Engineer: A tryptophan on a helix, with aspartates nearby, marks this site on the UPF0178 protein AHA_0543 from Aeromonas hydrophila subsp. hydrophila.

The target is: MPIWVDADACPIPVKEILYRAAHRAQVVTTLVANQGLRVPPSPFIKTQQVEKGFDVADHVIAQQVKPGDLVITGDIPLASWVIDAGGEALNPRGEIYTRETIKARLGMRNFMEELRSAGVQTGGPAPLNAADKQRFANALDKWLIRGKLS

The starting nanobody is: QVQLVESGGGMVQPGGSLRLSCAASGFTFSNYFMSWVRRAPGKGPEWVSTISRSSLFDYYADSVKGRFTISRDNAKNTLYLQMNSLKPEDTALYYCARKNFRYLFTPDAGHWGQGTQVTVSS

Backbone model:
Amino acid sequence: MPIWVDADACPIPVKEILYRAAHRAQVVTTLVANQGLRVPPSPFIKTQQVEKGFDVADHVIAQQVKPGDLVITGDIPLASWVIDAGGEALNPRGEIYTRETIKARLGMRNFMEELRSAGVQTGGPAPLNAADKQRFANALDKWLIRGKLS
Amino acid sequence: QVQLVESGGGMVQPGGSLRLSCAASGFTFSNYFMSWVRRAPGKGPEWVSTISRSSLFDYYADSVKGRFTISRDNAKNTLYLQMNSLKPEDTALYYCARKNFRYLFTPDAGHWGQGTQVTVSS
Repeated sequence: MPIWVDADACPIPVKEILYRAAHRAQVVTTLVANQGLRVPPSPFIKTQQVEKGFDVADHVIAQQVKPGDLVITGDIPLASWVIDAGGEALNPRGEIYTRETIKARLGMRNFMEELRSAGVQTGGPAPLNAADKQRFANALDKWLIRGKLS
Repeated sequence: QVQLVESGGGMVQPGGSLRLSCAASGFTFSNYFMSWVRRAPGKGPEWVSTISRSSLFDYYADSVKGRFTISRDNAKNTLYLQMNSLKPEDTALYYCARKNFRYLFTPDAGHWGQGTQVTVSS
């Protein structure tokens, strides 16, 4: 089953891991973006250009995800939507979403939204580090292995 | 045309129970997450609960956890809210809301019903 990526929100090192994995495992990976992307030539790496907009790529992914698909996302509502559809969701920092982790993350997200609504600014996300990349690669490999055993 | 019709509200004493229903028509009910949103007197809208298409996920505001249960029957195009251990602060107009993925856990929605009044008083 294919992998879906919001390429505009996906860090370059994570995209490179996905490119290598798509080629090696022969798994179609579709990168959805509002601009043309340069991607490695491969029958397994696809791009889908969409209209410019904050959530347009995520909406396109939500409409197309099917059982067994993997979505690379840090967006909790999209992850919930995908898992309910029978897919799986993986955060670019290597977190595999489950019902329980989504519930925990919603508590934190609701707290941050309350702070933003009250005008309190929070710091931006930390840069992706080597541990994040390793965690992501490991989680992706586990998903790929599980799909081959099916 | 999307139509959402809430029912089951009424007056109840603290500690009592009510079950709200929402009849949906004009869209494929099973393709959408559904929510309950309430508006208490003098307050803005408050998200109460959301249920996924398959009922695999149900989510609740902290103020109602353990007391309210959201459910759905996709064969009957109906959404439910079982409200137990009701408190005076639960007094509000309760709306059934159809959600896209963007607004699953906020009071915002593109479509609401007319609402059903719940009044909890001694």

Numbering each chain sequentially, how do they meet?

Analyst: The binder's Phe33 in CDR1 and Phe101 in CDR3 both rest against that tryptophan, Trp81. In CDR2, Ser52, Arg53 and Ser54 hydrogen-bond to target Asp84. All structures and outcomes here are computed, and only experiments could confirm them.

Engineer: With that design as the reference, what does Phe33Tyr+Phe101Leu+Phe105Leu do?

Analyst: It is expected to hurt. The original rings cover target Trp81, Pro77 and Leu106, so lost aromatic packing is a plausible cause, but the candidate has no reliable pose to check.

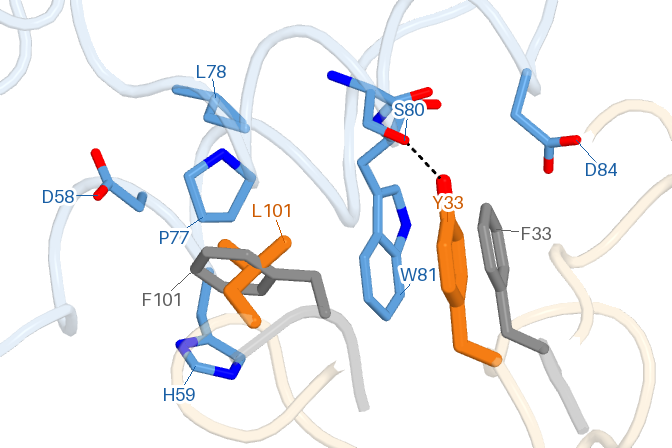
Phe101Leu and Phe33Tyr near target Pro77, Trp81 and Asp84, with old side chains gray, new ones orange and target residues blue. Throughout, dashed lines are the polar contacts of just the one model drawn; a bond that most other predictions lack is treated as absent in the text.

Engineer: And Phe33Leu+Lys99Leu+Phe105Leu?

Analyst: This candidate is less likely to bind, by the model. Two packing rings go, along with a lysine that grazes target Trp81. Its placement is uncertain, and no single mutation can be blamed.

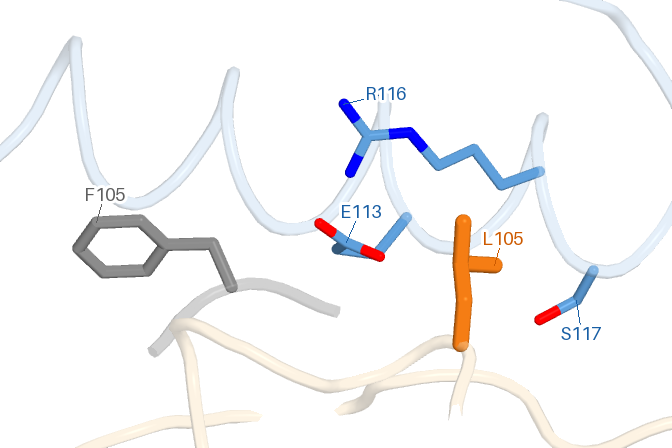
Phe105Leu with target Glu113, Arg116 and Ser117, the old binder overlaid on the new pose.

Engineer: What about Asn100Ser alone?

Analyst: It is predicted to be damaging. The asparagine only brushes target His59 and Trp81, and the serine cannot be placed reliably, so contacts don't explain this.

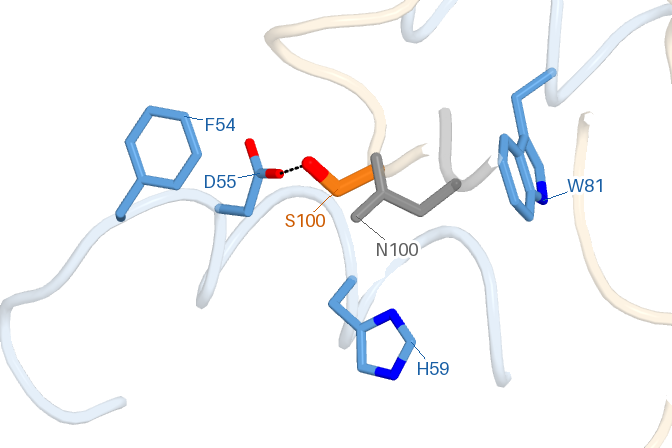
Asn100Ser near target His59 and Trp81.

Engineer: How does Arg53Ala+Leu56Gly fare?

Analyst: It is predicted to be tolerated, without gain. Alanine cannot keep the arginine's salt bridge to target Asp84, and the leucine has little contact to lose. Both side chains may be dispensable, though the new pose is doubtful.

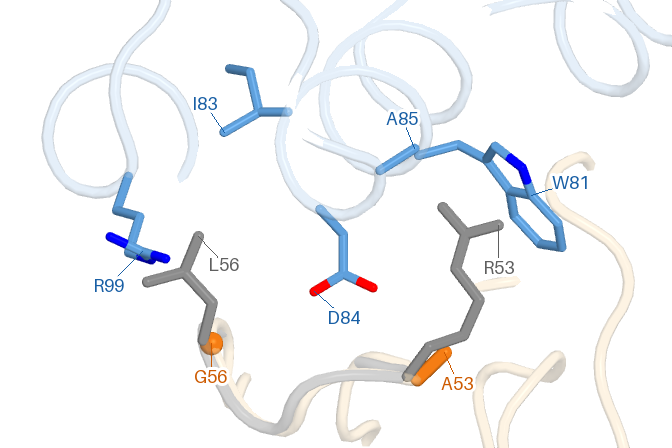
Arg53Ala+Leu56Gly near target Trp81, Asp84 and Arg99.

Engineer: And Phe105Leu+Asp108Gly?

Analyst: The modelled interface holds level, so the reference stays. Binder residue 105 trades target Pro77 and Leu106 for Met112, Leu115 and Arg116, while residue 108 has no lasting contact. New packing by binder Trp47 may offset losses in CDR2.

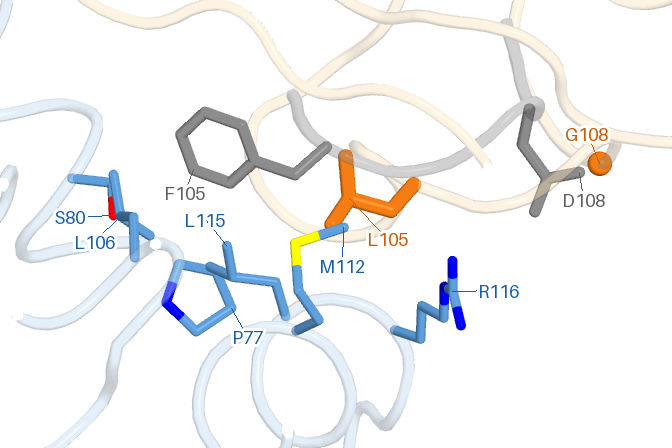
Phe105Leu+Asp108Gly with target Pro77, Leu106, Met112 and Arg116.

Engineer: What does Phe33Trp do?

Analyst: The modelled interface improves, making this the reference. The larger ring keeps target Trp81 and Asp84, reaches Ser80 and Leu106, and hydrogen-bonds to Asp84. An indole offers more surface and an NH donor, which probably suits this partly greasy, partly polar patch.

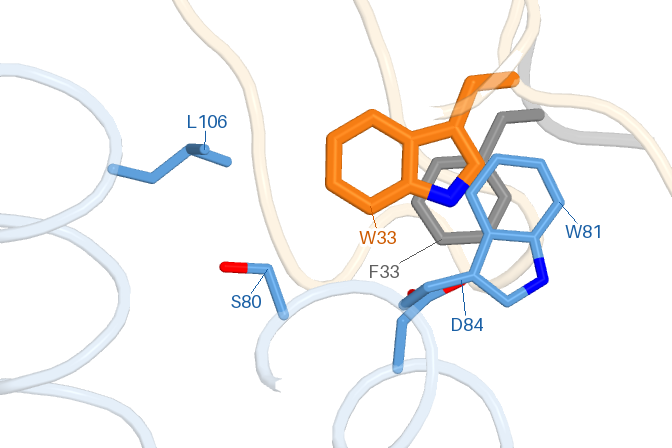
Phe33Trp among target Ser80, Trp81, Asp84 and Leu106.

Engineer: From there, Asn31Phe+Phe101Lys?

Analyst: That is expected to hurt. Binder Asn31 hardly meets the target, but Phe101 lies against Pro77, Leu78 and Trp81, a nonpolar surface that presumably suits a charged lysine poorly. No dependable pose confirms that.

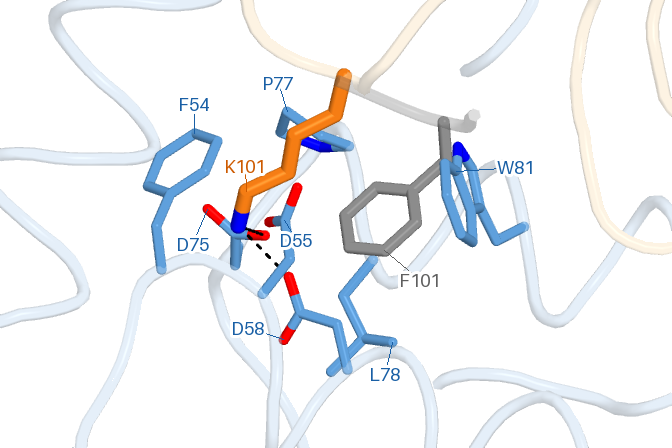
Phe101Lys near target Asp58, Pro77, Leu78 and Trp81.

Engineer: What about Phe105Leu+Asp108Gly on this reference?

Analyst: Now the pair is predicted to be advantageous, and it is carried forward. Leucine keeps the phenylalanine's current partners, target Leu106 and Asn110, and residue 108 still has none. Binder Leu104 gains target Trp81, while Arg102 loses a salt bridge to target Asp58. The pair's effect apparently depends on having Trp33.

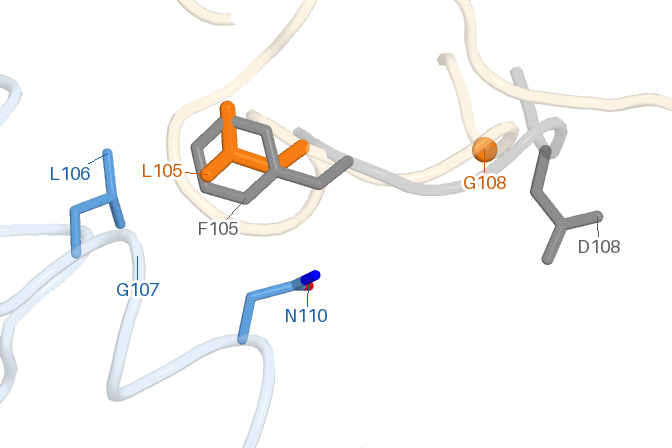
Phe105Leu+Asp108Gly with target Leu106, Gly107 and Asn110.

Engineer: And Arg53Gly+Asn100Ser+Pro107Thr?

Analyst: By the model, this candidate is far more likely to bind, and it becomes the reference. Glycine gives up packing against target Asp84 and Ala85 but keeps the backbone hydrogen bond to Asp84. Ser100 eases off target His59, and residue 107 makes no stable contact either way. Binder Tyr32 gains target Trp81 and Phe57 gains Ile83, although Trp33 loses its hydrogen bond. The loops may settle better, but the contacts don't account for so large a gain or single out a mutation.

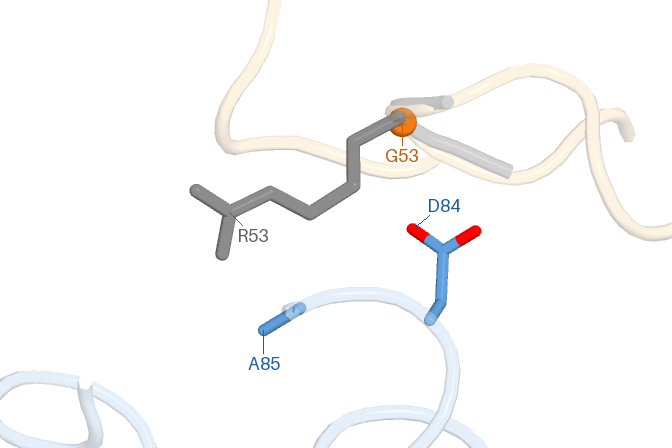
Arg53Gly beside target Asp84 and Ala85.

Engineer: What happens with Phe101Met?

Analyst: It is predicted to be tolerated, leaving the reference unchanged. Long, flexible methionine covers the same target residues as the ring and adds a backbone hydrogen bond to His59. Binder Arg102 loses its salt bridges to target Asp55 and Asp75, perhaps cancelling any gain.

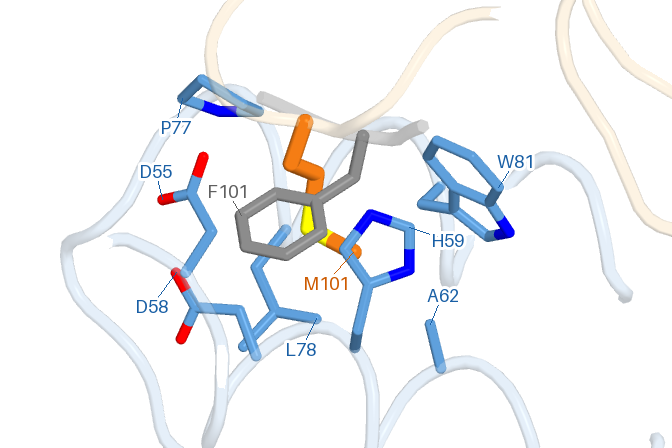
Phe101Met among target His59, Pro77, Leu78 and Trp81.

Engineer: And Phe57Glu+Leu104Tyr?

Analyst: The modelled interface deteriorates sharply. Binder Phe57 spans target Ile83, Asp84, Arg99, Ile102 and Lys103, while Leu104 touches Pro77 and Trp81. Glutamate may forfeit that broad packing and tyrosine may crowd its neighbours, but the new arrangement is unresolved.

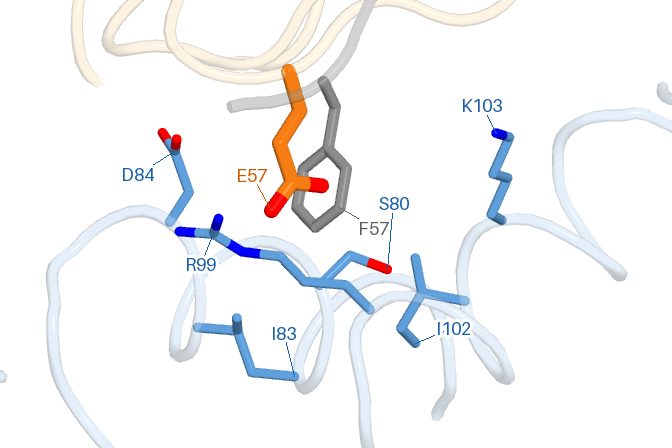
Phe57Glu near target Ile83, Arg99, Ile102 and Lys103.

Engineer: How about Leu56Gly+Phe101Pro+Arg102Ser?

Analyst: It is expected to hurt badly. It removes the leucine against target Arg99, the ring against Trp81, and the charge pairing with Asp55 and Asp75. Any of these could matter, and no trustworthy pose emerges.

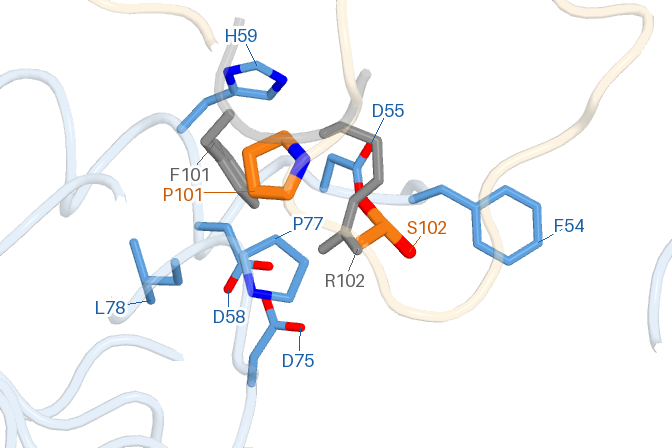
Phe101Pro and Arg102Ser near target Asp55, Asp75 and Pro77.

Engineer: What of the binder's Asp58Glu?

Analyst: Binding is about as likely as before, by the model, and the reference stands. The salt bridge to target Lys103 fades to a glancing touch, suggesting that this pairing contributes little.

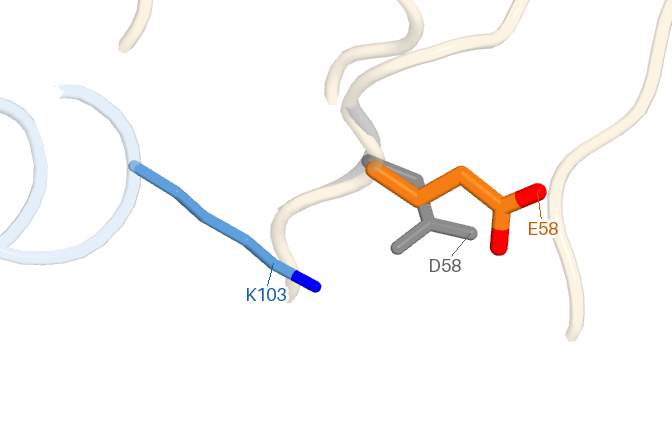
Binder Asp58Glu beside target Lys103.

Engineer: And Tyr59Trp+Phe101Tyr+Arg102Asp?

Analyst: That is predicted to be severely damaging. Both new aromatics keep the old contacts, and Tyr101 adds hydrogen bonds to target Asp55. Asp102, however, replaces salt bridges to target Asp55 and Asp75 with a negative charge near Asp55. Repulsion is the likeliest cause, though that mutation isn't isolated.

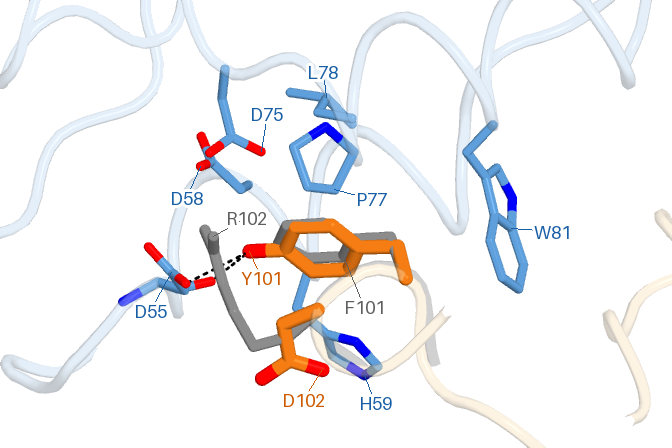
Phe101Tyr and Arg102Asp near target Asp55, Asp75 and Trp81.

Engineer: What does Gly53Ala+Leu56Gly+Phe57Leu do?

Analyst: The modelled interface deteriorates. Alanine preserves the backbone bond to target Asp84, but Gly56 scarcely reaches Arg99, and Leu57 retains only Lys103 of the ring's target partners. Thinner CDR2 packing probably explains it.

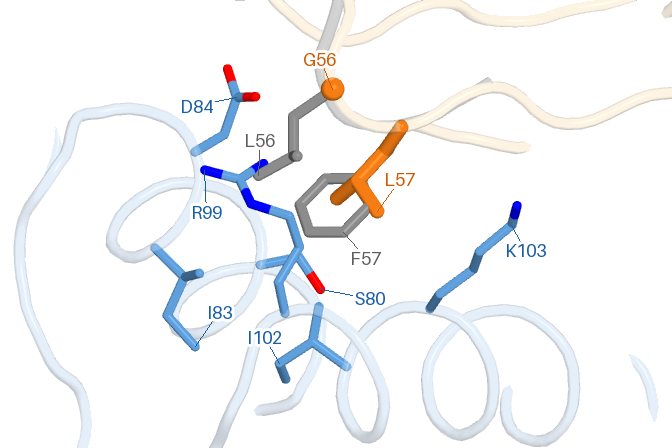
Phe57Leu and Leu56Gly near target Ile83, Arg99 and Lys103.

Engineer: And Phe101Leu by itself?

Analyst: The candidate is much less likely to bind, by the model. Phenylalanine stretches from target Asp55 and His59 to Leu78 and Trp81, whereas leucine yields no settled pose. Since methionine is tolerated, reach or shape seems to matter more than aromaticity, and branched leucine may fit poorly.

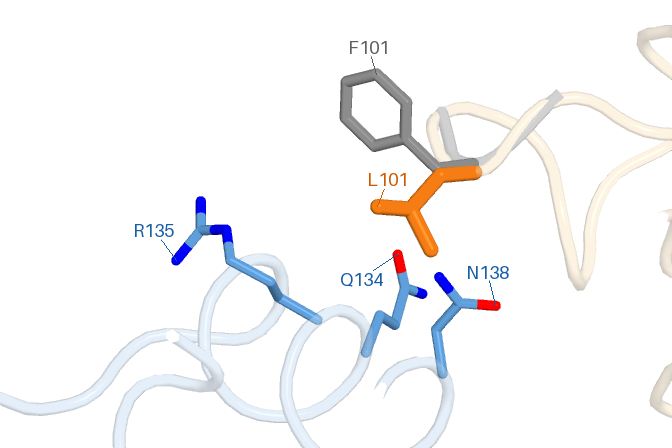
Phe101Leu with target Gln134, Arg135 and Asn138, the old binder overlaid on the new pose.

Engineer: How does Leu56Ile fare?

Analyst: It is expected to neither help nor hurt. Isoleucine keeps target Arg99 and adds Asp84, so either aliphatic shape seems to serve, and the reference stays.

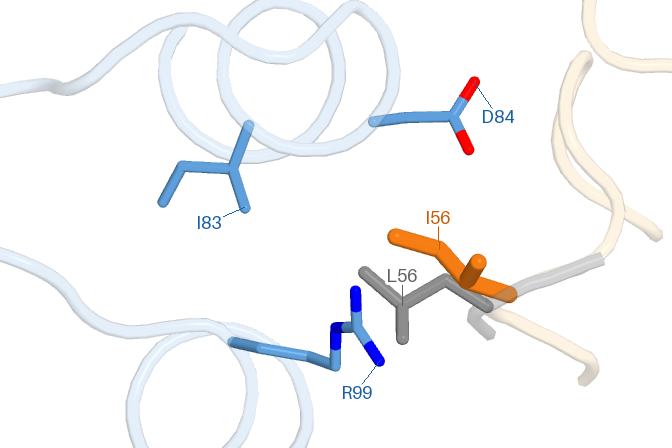
Leu56Ile near target Ile83, Asp84 and Arg99.

Engineer: Which design comes out best overall?

Analyst: The one carrying Phe33Trp+Arg53Gly+Asn100Ser+Phe105Leu+Pro107Thr+Asp108Gly. By the model, it is far more likely to bind than the start, and its interface is confidently predicted.

Its sequence is: QVQLVESGGGMVQPGGSLRLSCAASGFTFSNYWMSWVRRAPGKGPEWVSTISGSSLFDYYADSVKGRFTISRDNAKNTLYLQMNSLKPEDTALYYCARKSFRYLLTTGAGHWGQGTQVTVSS

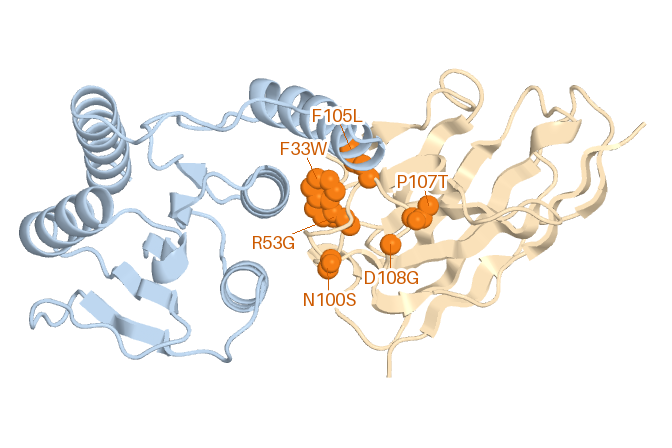
The whole final complex, target pale blue and binder pale orange, with side chains that differ from the start as orange spheres.

Engineer: So what does this target want from a binder?

Analyst: The predictions favor broad nonpolar cover around target Trp81: tryptophan at binder position 33 and phenylalanine, or methionine, at 101, flanked by Tyr32 and Leu104. Alongside Trp33, they favor Leu105, against target Leu106 and Asn110, paired with Gly108.

In CDR2, they favor Phe57 lying across target Ile83 and Ile102, with Ser52, Ser54 and the backbone of residue 53 hydrogen-bonding to Asp84. Gly53, Ser100 and Thr107 are supported only as a set, since Ser100 alone is expected to hurt the starting design. Binder Arg102 complements the acidic patch at target Asp55 and Asp75.

The clearest thing to avoid is leucine at 101. Combined mutations also argue, less directly, against lysine or proline there, leucine or glutamate at 57, and a negative charge at 102.